Refining an antibody Fv against RNA polymerase subunit epsilon

The starting design was an antibody Fv that lay across two neighbouring surfaces of DNA-directed RNA polymerase subunit epsilon from Lactococcus lactis subsp. lactis. Its pose, like every structure and binding outcome here, was predicted rather than measured.

Target sequence: MIFKVFYQKDNTRSPRRETTEALYLDLDVATKEEGVILARELLAKNTAYHVEFIDSLSDESVEYEKETGVFEITSF

Starting design: VH: EVQLVQSGAEVKKPGESLKISCKGSGYIDSYVRFGWVRQMPGKGLEWMGLIFLGDSHAEYSPSFQGQVTISADKSITTAYLQWSSLKASDTAMYYCARVAIQSDTPFGSWGQGTLVTVSS VL: DIVMTQTPLSSPVTLGQPASISCRSSQSLDDDDVPTSLSWLQQRPGQPPRLLIYEVSNRASGVPDRFSGSGAGTDFTLKISRVEAEDVGVYYCMQSEYIPYTFGGGTKVEIK

The two are predicted to dock like this:
């Protein structure tokens, strides 16, 4: 499953639209709930980001993200 | 034009549980956040925490961590505030507020409030 | 936590006269990259809070132009150029720059 993670680099400030960034994870999980838990664990272990929320992407949504030229899977 | 409608007033005894709700209407996307604010009788406003509706991730003010549970049901665009065991000091007005994706303002729309009275 | 200090606690004003409310933060709310997240809320008697001003100086939709906000760093001001009867209520500043969000203690505006 592909997950889009919305986050802030600065974990002391409130989340804001202007500073919100996104990254993409490819996780081998059976459910969205399992993927969200795993994604938050990976980001907590490997980054100092403030993770806002995490959404799972359908195949159609992945194709849309690829067309915008910003889609790149993050690995840890 | 987004409206937030909260559940009705509650009169409870100490030790009882309670779950109050805040339902959003109008356009709501997966990036929306619902915040909860307490106003004790005759006092100012206090930030309790928020929930990201998209994945039900809740964040709490330190003063409220472990004191309440914030949850959501995305399918009906509803956020919840819950106590497992009410205290008399929980007597207050509770407001919800919404932040739209197109605005970085945390309190652009407000619910009407839910009065919670806890008395022995 | 950031402490927000409002003055005055009470502002009795003659109808049609100006009002000015001060809000001071315990540390700077400046942000070089984005607008400062400092808001002003109005709470009329018996009503929920209403957003008046966001990002220091931007009026929310439907807010009359007699309301204006200004400030930077630790010092912020809400002004009402001509107080009307409908402006009676409590006004709160609020910072949402840092977690947790914090409110000022409130300023009661009333007609004398």
């Amino acid at each position: 499953m592909i997950f889009k993670v919305f986050y802030q680099k600065d974990n002391t400030r409130s989340p804001r639209r202007e500073t919100t960034e996104a990254l993409y994870l490819d996780l081998d999980v059976a459910t969205k709930e399992e993927g969200v838990i795993l994604a938050r664990e990976l980001l907590a272990k490997n980054t100092a980001y403030h993770v806002e929320f995490i959404d799972s992407l359908s195949d159609e949504s992945v194709e849309y993200e690829k067309e915008t030229g910003v889609f790149e899977i993050t690995s840890f | 034009e987004v409206q937030l409608v909260q559940s009705g007033a509650e009169v409870k005894k100490p030790g009882e549980s309670l779950k109050i709700s805040c339902k959003g209407s109008g356009y709501i996307d997966s990036y929306v956040r619902f915040g909860w604010v307490r106003q004790m009788p005759g006092k100012g406003l206090e930030w309790m925490g928020l929930i990201f509706l998209g994945d039900s991730h809740a964040e709490y003010s330190p003063s409220f961590q472990g004191q309440v549970t914030i949850s959501a049901d995305k399918s009906i665009t509803t956020a919840y505030l819950q106590w497992s065991s009410l205290k008399a000091s929980d007597t207050a007005m509770y407001y919800c507020a919404r932040v739209a994706i197109q605005s970085d303002t945390p309190f652009g729309s407000w619910g009407q409030g839910t009065l919670v009275t806890v008395s022995s | 936590d950031i402490v927000m200090t409002q003055t005055p606690l009470s502002s009795p004003v003659t109808l049609g006269q100006p009002a000015s409310i001060s809000c001071r933060s315990s540390q700077s709310l400046d942000d070089d990259d984005v607008p400062t997240s400092l808001s002003w809320l109005q709470q009329r008697p018996g009503q929920p809070p209403r957003l008046l001003i966001y990002e220091v100086s931007n009026r929310a939709s439907g807010v009359p132009d007699r309301f204006s906000g200004s400030g930077a760093g630790t010092d912020f001001t809400l002004k009402i150029s001509r107080v009307e009867a409908e402006d009676v209520g409590v006004y709160y500043c609020m910072q949402s720059e840092y977690i947790p969000y914090t409110f000022g203690g409130g300023t009661k505006v009333e007609i004398k």

Numbering runs sequentially along each chain, without an antibody scheme. Heavy-chain CDR-H1 and CDR-H2 covered the target strand from His50 to Asp55 and reached Arg40 on a nearby helix. Light-chain CDR-L1 and CDR-L3 held the target loop from Arg13 to Arg16, with light-chain Asp31 and Glu97 forming salt bridges to its arginines. CDR-H3 sat where that loop entered a short helix, at target Arg17 and Glu18. This design was the first baseline, the running best on which each round was built and against which it was judged.

In round 1, heavy-chain Arg33→Lys in CDR-H1 left predicted binding about the same. The arginine had only grazed target Pro15, and the lysine found no lasting partner, although CDR-H3 gained contacts with target Pro15 and Arg16. The replacement preserved a long, positive side chain, which may explain the tolerance. The baseline kept arginine.

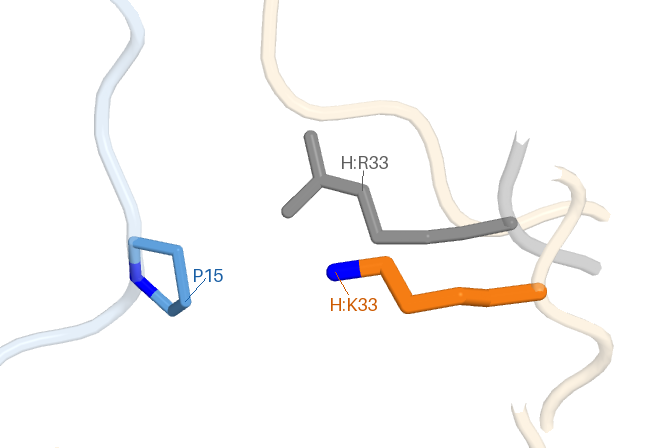
Heavy-chain Arg33→Lys near target Pro15, with the old side chain gray, the new one orange and the target blue. Dashes in these pictures mark polar contacts in a single prediction; the description keeps to bonds found in a majority of the models.

Round 2 combined heavy-chain Ser30→Lys + Phe52→Met + Asp104→Gly, came out slightly ahead in the prediction and became the baseline. In CDR-H1, Lys30 kept the serine's contact with target Phe53 and added a salt bridge to target Asp55. In CDR-H2, Met52 leaned on target Phe53, whereas the phenylalanine had lain against target Glu52, which now paired with heavy-chain Arg33. In CDR-H3, Gly104 gave up contact with target Arg16 but removed a negative charge beside target Glu18. Any of these could have helped.

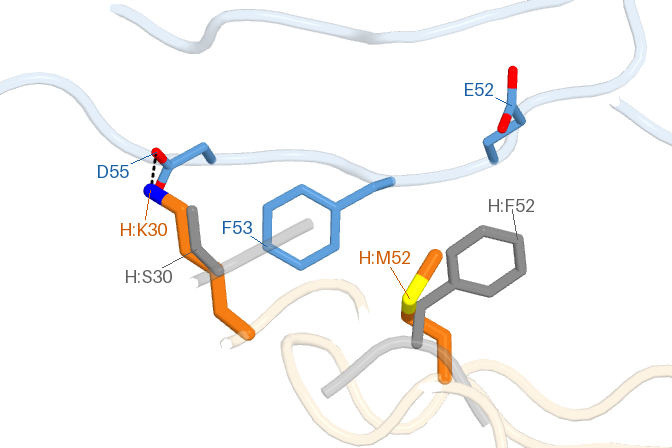
Heavy-chain Ser30→Lys + Phe52→Met with target Glu52, Phe53 and Asp55.

Heavy-chain Gln102→Ile, tried in CDR-H3 in round 3, was predicted to impair binding and was dropped. Both side chains rested against target Arg17, but heavy-chain Arg33 lost its salt bridge to target Glu52, and heavy-chain Lys30 left target Phe53 and lay near the like charge of target Lys32. A branched, nonpolar residue may have suited this polar spot less well than glutamine.

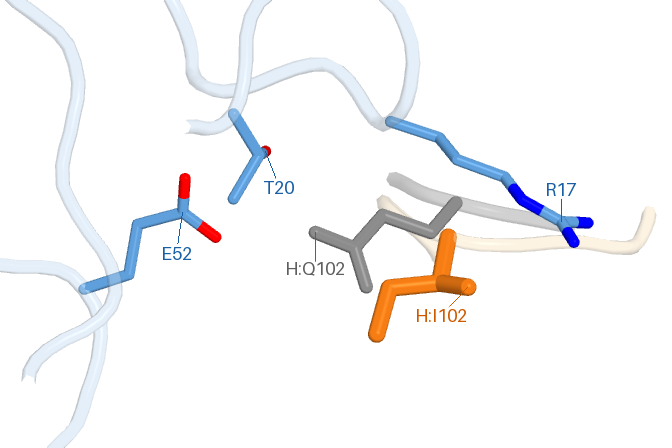
Heavy-chain Gln102→Ile with target Arg17, Thr20 and Glu52.

Round 4 brought heavy-chain Glu59→Leu + heavy-chain Ile101→Tyr + light-chain Tyr98→Trp, a poorer predicted binder that was not kept. In the baseline, Glu59 of CDR-H2 hydrogen-bonded to target His50, Ile101 of CDR-H3 touched target Pro15, and Tyr98 of CDR-L3 lay along target Thr12 and Arg13, hydrogen-bonding to the latter. The variant could not be placed reliably on the target, so lost hydrogen bonds and excess bulk were only possible explanations.

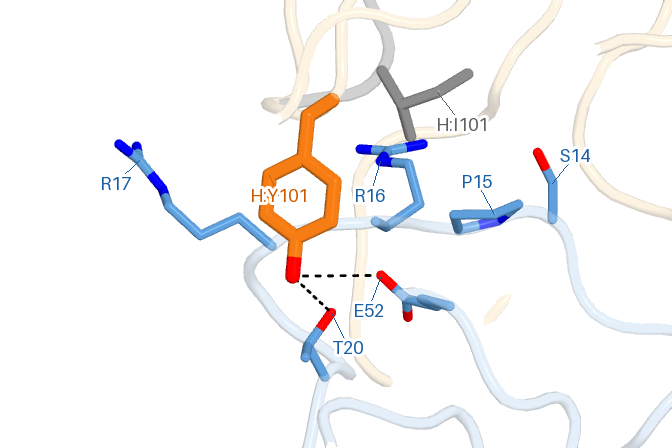
Heavy-chain Ile101→Tyr with target Ser14 to Arg17, Thr20 and Glu52.

With heavy-chain Tyr31→Ile in round 5, the prediction hardly moved, and the baseline stood. Isoleucine met target Phe53 as the tyrosine had, suggesting that this CDR-H1 position did not need an aromatic ring.

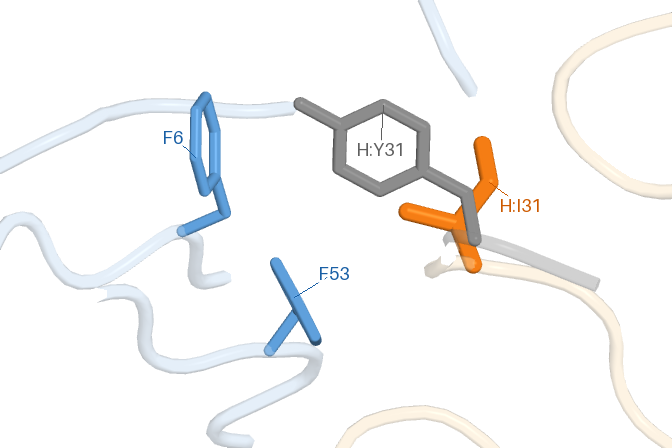
Heavy-chain Tyr31→Ile beside target Phe6 and Phe53.

In round 6, light-chain Val34→Leu in CDR-L1 was expected to enhance affinity slightly and was carried forward. Both residues sat against target Arg16 and Glu18, so no new partner explained the gain. The longer leucine may simply have fitted the aliphatic stems of those charged side chains more closely.

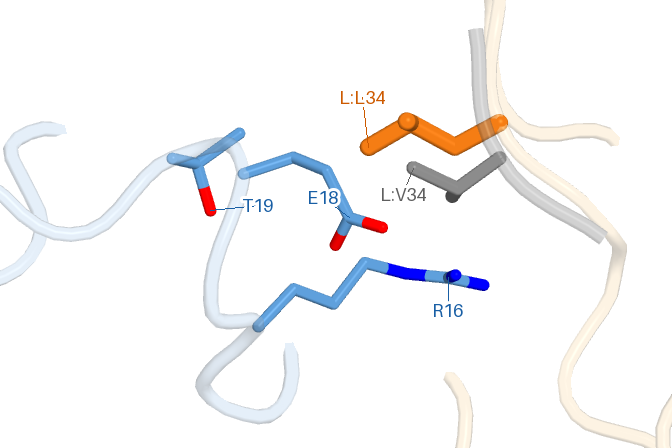
Light-chain Val34→Leu with target Arg16, Glu18 and Thr19.

Round 7 tried heavy-chain Arg33→Gly, and the modelled interface deteriorated. The salt bridge to target Glu52 went with the side chain. Heavy-chain Met52 also left target Phe53, while light-chain Glu97 and Tyr101 lost their polar links to target Arg16 and Ser14, respectively. New packing by heavy-chain Asp55 and Gln102 apparently did not compensate, and arginine stayed.

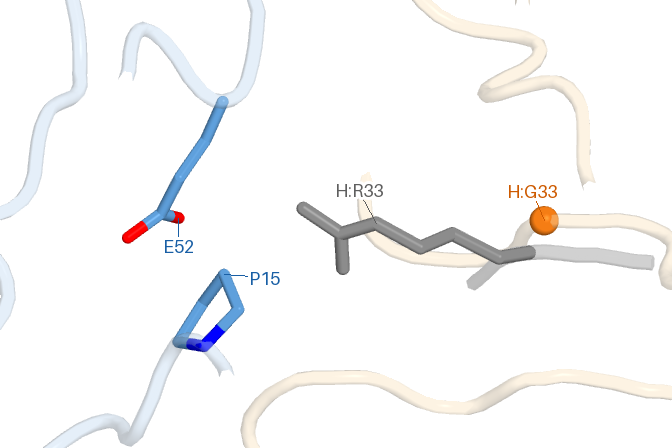
Heavy-chain Arg33→Gly with target Pro15 and Glu52.

Light-chain Asp31→Gln, in round 8, came out about level in the prediction and was not adopted. The salt bridges from this CDR-L1 position to target Arg13 and Arg16 became hydrogen bonds, with added packing against Arg13, while some backbone hydrogen bonding elsewhere lapsed. A neutral acceptor seemed able to serve these arginines about as well as a carboxylate.

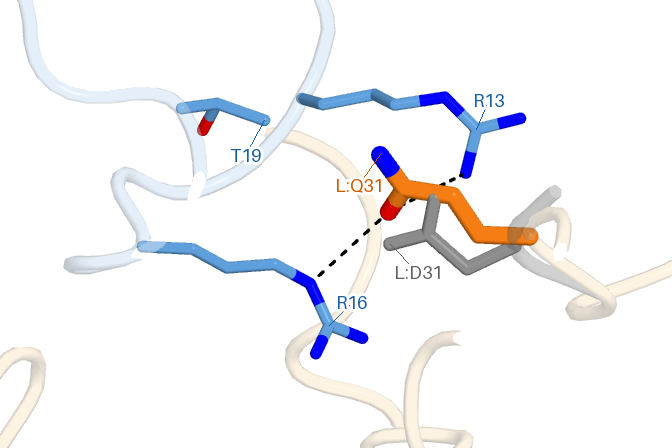
Light-chain Asp31→Gln with target Arg13, Arg16 and Thr19.

In round 9, heavy-chain His57→Gln in CDR-H2 was expected to reduce affinity, so histidine remained. Glutamine still lay against target Arg40 but lacked the histidine's hydrogen bond to it, and nearby heavy-chain Asp55 lost its bond to the backbone of target Ile54. The rigid ring probably positioned an acceptor better than the flexible amide could.

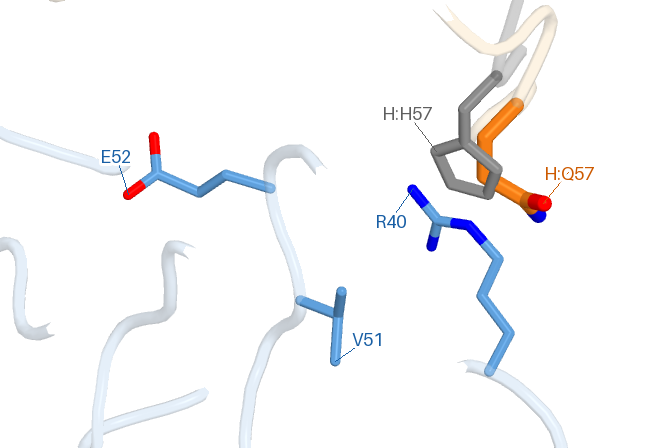
Heavy-chain His57→Gln with target Arg40, Val51 and Glu52.

Round 10 introduced heavy-chain Tyr31→Arg + Met52→Tyr + Thr105→Asn, a better predicted binder and the new baseline. Arg31 settled against target Phe6 and Phe53, which the old tyrosine had by then only brushed. Tyr52 kept the methionine's contact with target Phe53 and added packing and a hydrogen bond to target Glu52, a plausible match of ring and hydroxyl to adjacent aromatic and acidic residues. Position 105 in CDR-H3 had no persistent target contact before or after. Heavy-chain Arg33 lost its salt bridge and heavy-chain Ile101 left target Pro15. The gain could not be assigned to any one replacement.

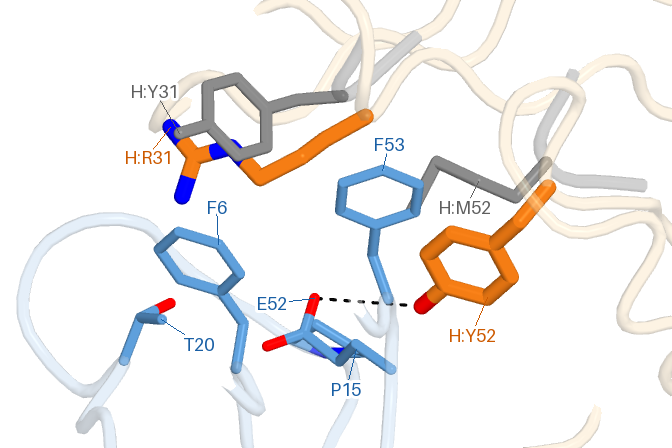
Heavy-chain Met52→Tyr + Tyr31→Arg with target Phe6, Pro15, Thr20, Glu52 and Phe53.

The reversion heavy-chain Lys30→Ser in round 11 made little difference to predicted binding. Serine still touched target Phe53 but gave up the salt bridge to target Asp55, so that ion pair seemed to contribute little, or was offset by new packing from heavy-chain Ile101. The baseline retained lysine.

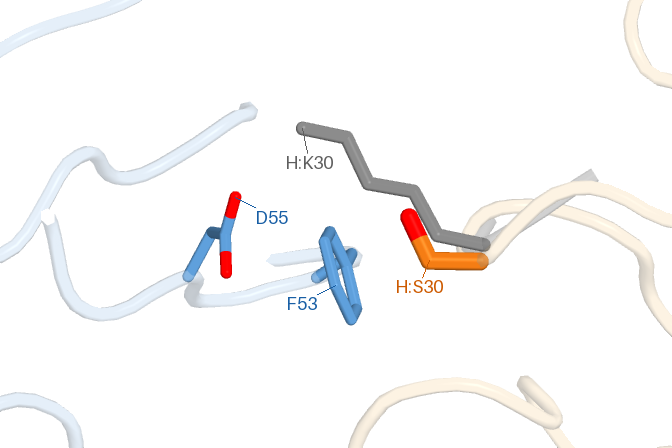
Heavy-chain Lys30→Ser beside target Phe53 and Asp55.

Round 12 combined heavy-chain Lys30→Ser + Arg31→Tyr + Phe34→Tyr, all in CDR-H1, and gave a comparable predicted binder that was not retained. Ser30 lost the bridge to target Asp55, Tyr31 covered target Phe6, Phe53 and Arg17, and position 34 stayed out of the interface. Heavy-chain Asp29 gained a salt bridge to target Arg17, while heavy-chain Tyr52 lost its hydrogen bond to target Glu52. Gains and losses may have cancelled.

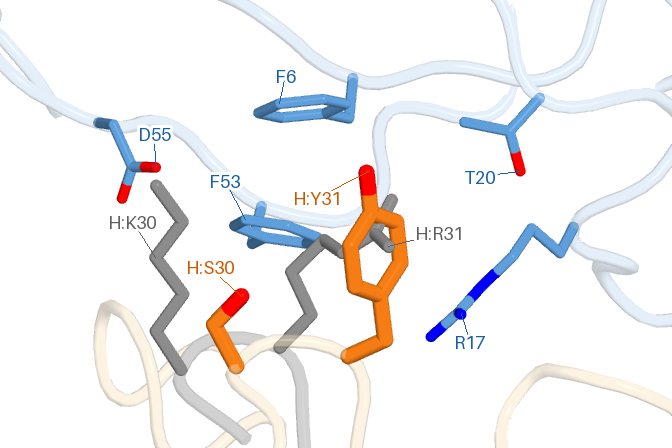
Heavy-chain Arg31→Tyr + Lys30→Ser with target Phe6, Arg17, Thr20, Phe53 and Asp55.

In round 13, heavy-chain Lys30→Ser + light-chain Leu34→Gly + light-chain Ser37→Asp came out behind in the prediction and was set aside. Ser30 again kept only target Phe53. In CDR-L1, Gly34 surrendered nearly all the leucine's contact with target Arg16 and Glu18, while Asp37 turned a hydrogen bond to target Arg16 into a salt bridge. Since the heavy-chain replacement had been neutral alone, suspicion fell on the light-chain pair. Lost packing would fit round 6, but a cost from the aspartate could not be excluded.

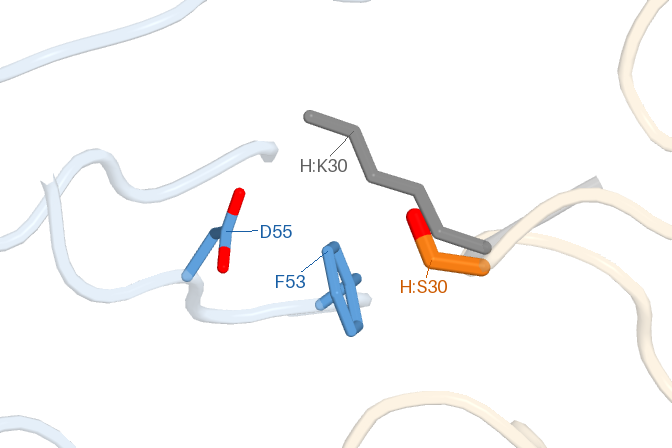
Heavy-chain Lys30→Ser with target Phe53 and Asp55.

Heavy-chain Arg33→Met, in round 14, was predicted to impair binding and was discarded. The arginine now only skimmed target Pro15, and methionine made no stable contact, yet heavy-chain Tyr52 lost its hydrogen bond to target Glu52. With lysine tolerated and both glycine and methionine disfavored, the likeliest reading was that positive charge mattered here even without a direct salt bridge.

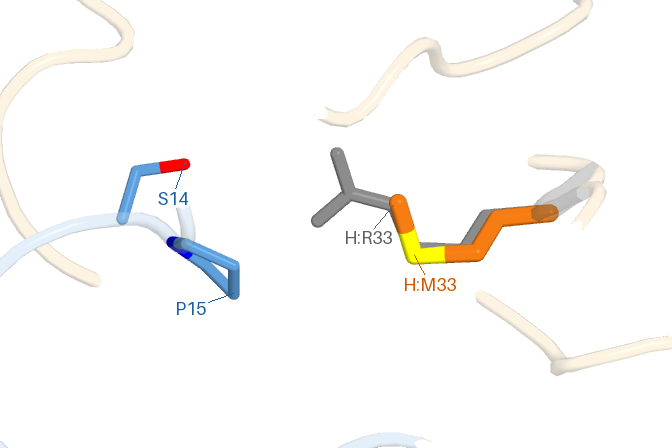
Heavy-chain Arg33→Met near target Ser14 and Pro15.

Round 15 tested light-chain Ile99→Leu in CDR-L3, and expected affinity was essentially unchanged. Isoleucine had made a backbone hydrogen bond with target Thr12 and rested on target Arg13 and Ser14, whereas leucine only brushed these and target His50. The contacts did not explain why this looser fit cost so little, although light-chain Asp31 gained packing against target Arg13. Isoleucine stayed.

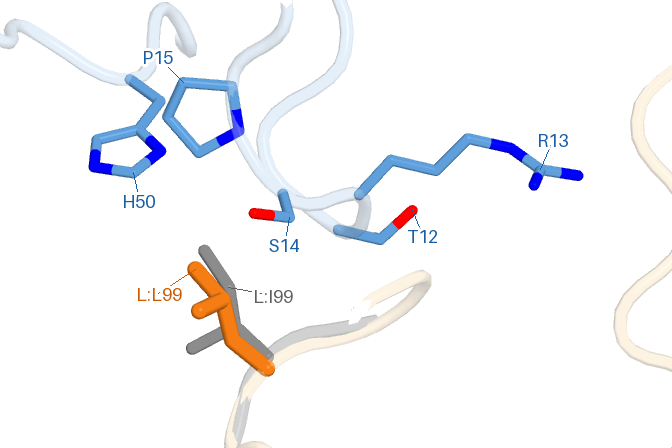
Light-chain Ile99→Leu with target Thr12 to Pro15 and His50.

With light-chain Glu97→Asp in round 16, the modelled interface deteriorated slightly, and glutamate was kept. The shorter CDR-L3 acid preserved the salt bridges to target Arg13 and Arg16 and the backbone bond with target Ser14. Despite some gains elsewhere, hydrogen bonds disappeared from light-chain Asp30 to target Arg13 and from heavy-chain His57 to target Arg40. Holding the same partners with less reach may have shifted the Fv a little.

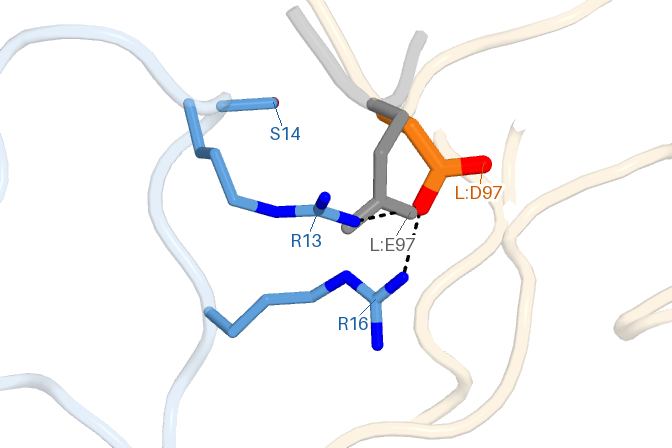
Light-chain Glu97→Asp with target Arg13, Ser14 and Arg16.

In round 17, heavy-chain Ser103→Arg in CDR-H3 was predicted neither to improve nor to impair binding, leaving the baseline in place. Serine had scarcely reached target Glu18, while arginine lay against it and formed a salt bridge. That benefit may have been offset, since heavy-chain Arg31 now sat near the like charge of target Arg17 and light-chain Ser96 lost its backbone bond to target Ser14.

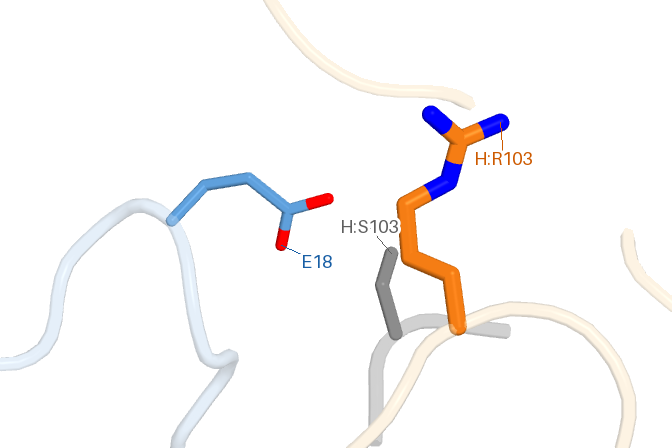
Heavy-chain Ser103→Arg beside target Glu18.

Light-chain Ser96→Leu, in round 18, gave a slightly better predicted binder and became the baseline. This CDR-L3 residue bonded to target Ser14 through its backbone both before and after, and the new contact was between heavy-chain Ile101 and target Pro15. The leucine may have acted indirectly, by firming up packing among the antibody's own loops.

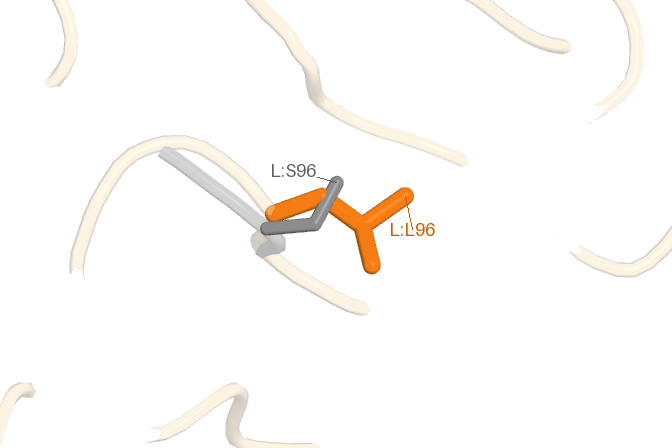
Light-chain Ser96→Leu, with no target residue near enough to be drawn.

Round 19 tried heavy-chain Lys30→Gly, which ran about even in the prediction and was not adopted. Glycine lost the salt bridge to target Asp55 and only grazed target Phe53, and heavy-chain framework Lys74 came near target Lys32. As with serine, the result suggested that little depended on this side chain.

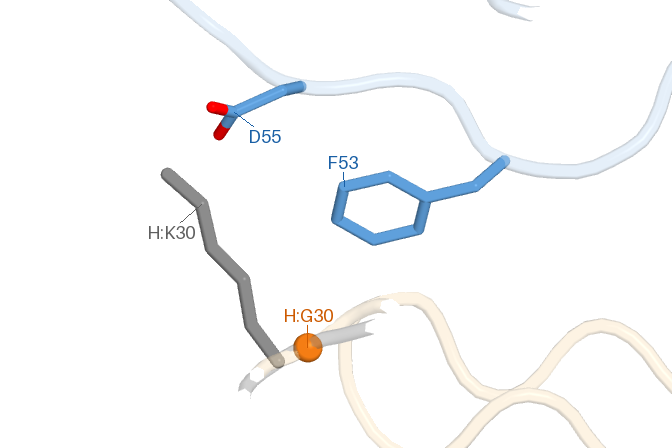
Heavy-chain Lys30→Gly with target Phe53 and Asp55.

The best design overall was therefore that of round 18, carrying heavy-chain Ser30→Lys + Tyr31→Arg + Phe52→Tyr + Asp104→Gly + Thr105→Asn and light-chain Val34→Leu + Ser96→Leu. It was a far better predicted binder than the starting design, although its interface was modelled with only moderate confidence.

Final design: VH: EVQLVQSGAEVKKPGESLKISCKGSGYIDKRVRFGWVRQMPGKGLEWMGLIYLGDSHAEYSPSFQGQVTISADKSITTAYLQWSSLKASDTAMYYCARVAIQSGNPFGSWGQGTLVTVSS VL: DIVMTQTPLSSPVTLGQPASISCRSSQSLDDDDLPTSLSWLQQRPGQPPRLLIYEVSNRASGVPDRFSGSGAGTDFTLKISRVEAEDVGVYYCMQLEYIPYTFGGGTKVEIK

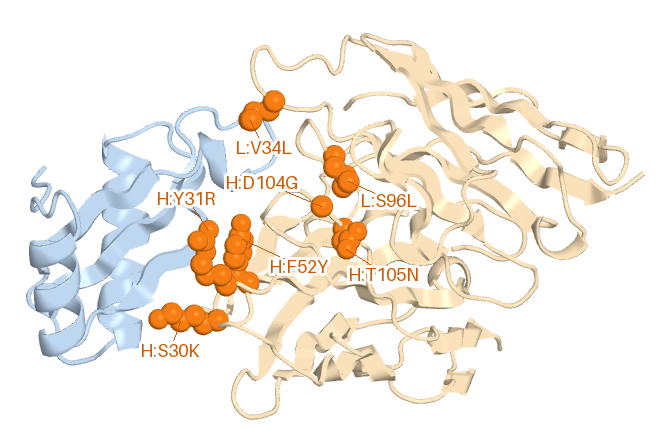
The whole final complex, with the target pale blue, the binder pale orange and side chains that differ from the start as orange spheres.

Around the target's basic loop, the predictions favored acidic or hydrogen-bonding partners backed by nonpolar packing. Light-chain position 97 did slightly better with glutamate than aspartate, light-chain position 31 accepted an acid or an amide, and leucine was modestly preferred at light-chain positions 34 and 96. Light-chain Tyr98, Tyr101 and the CDR-L3 backbone completed the modelled grip on target Thr12 to Ser14.

Along the target strand and Arg40, the predictions favored a positive residue at heavy-chain position 33 and histidine at 57, flanked by heavy-chain Asp55 and Glu59. Heavy-chain Tyr52, spanning target Glu52 and Phe53, belonged to the best combination but was never tested alone. Heavy-chain positions 30 and 31 were permissive, and an extra salt bridge did not by itself promise better predicted affinity. The changes to avoid, by these predictions, were removing the charge at heavy-chain 33, trading heavy-chain His57 for glutamine, putting isoleucine at heavy-chain 102 and, less certainly, stripping the light-chain 34 side chain away from target Arg16 and Glu18.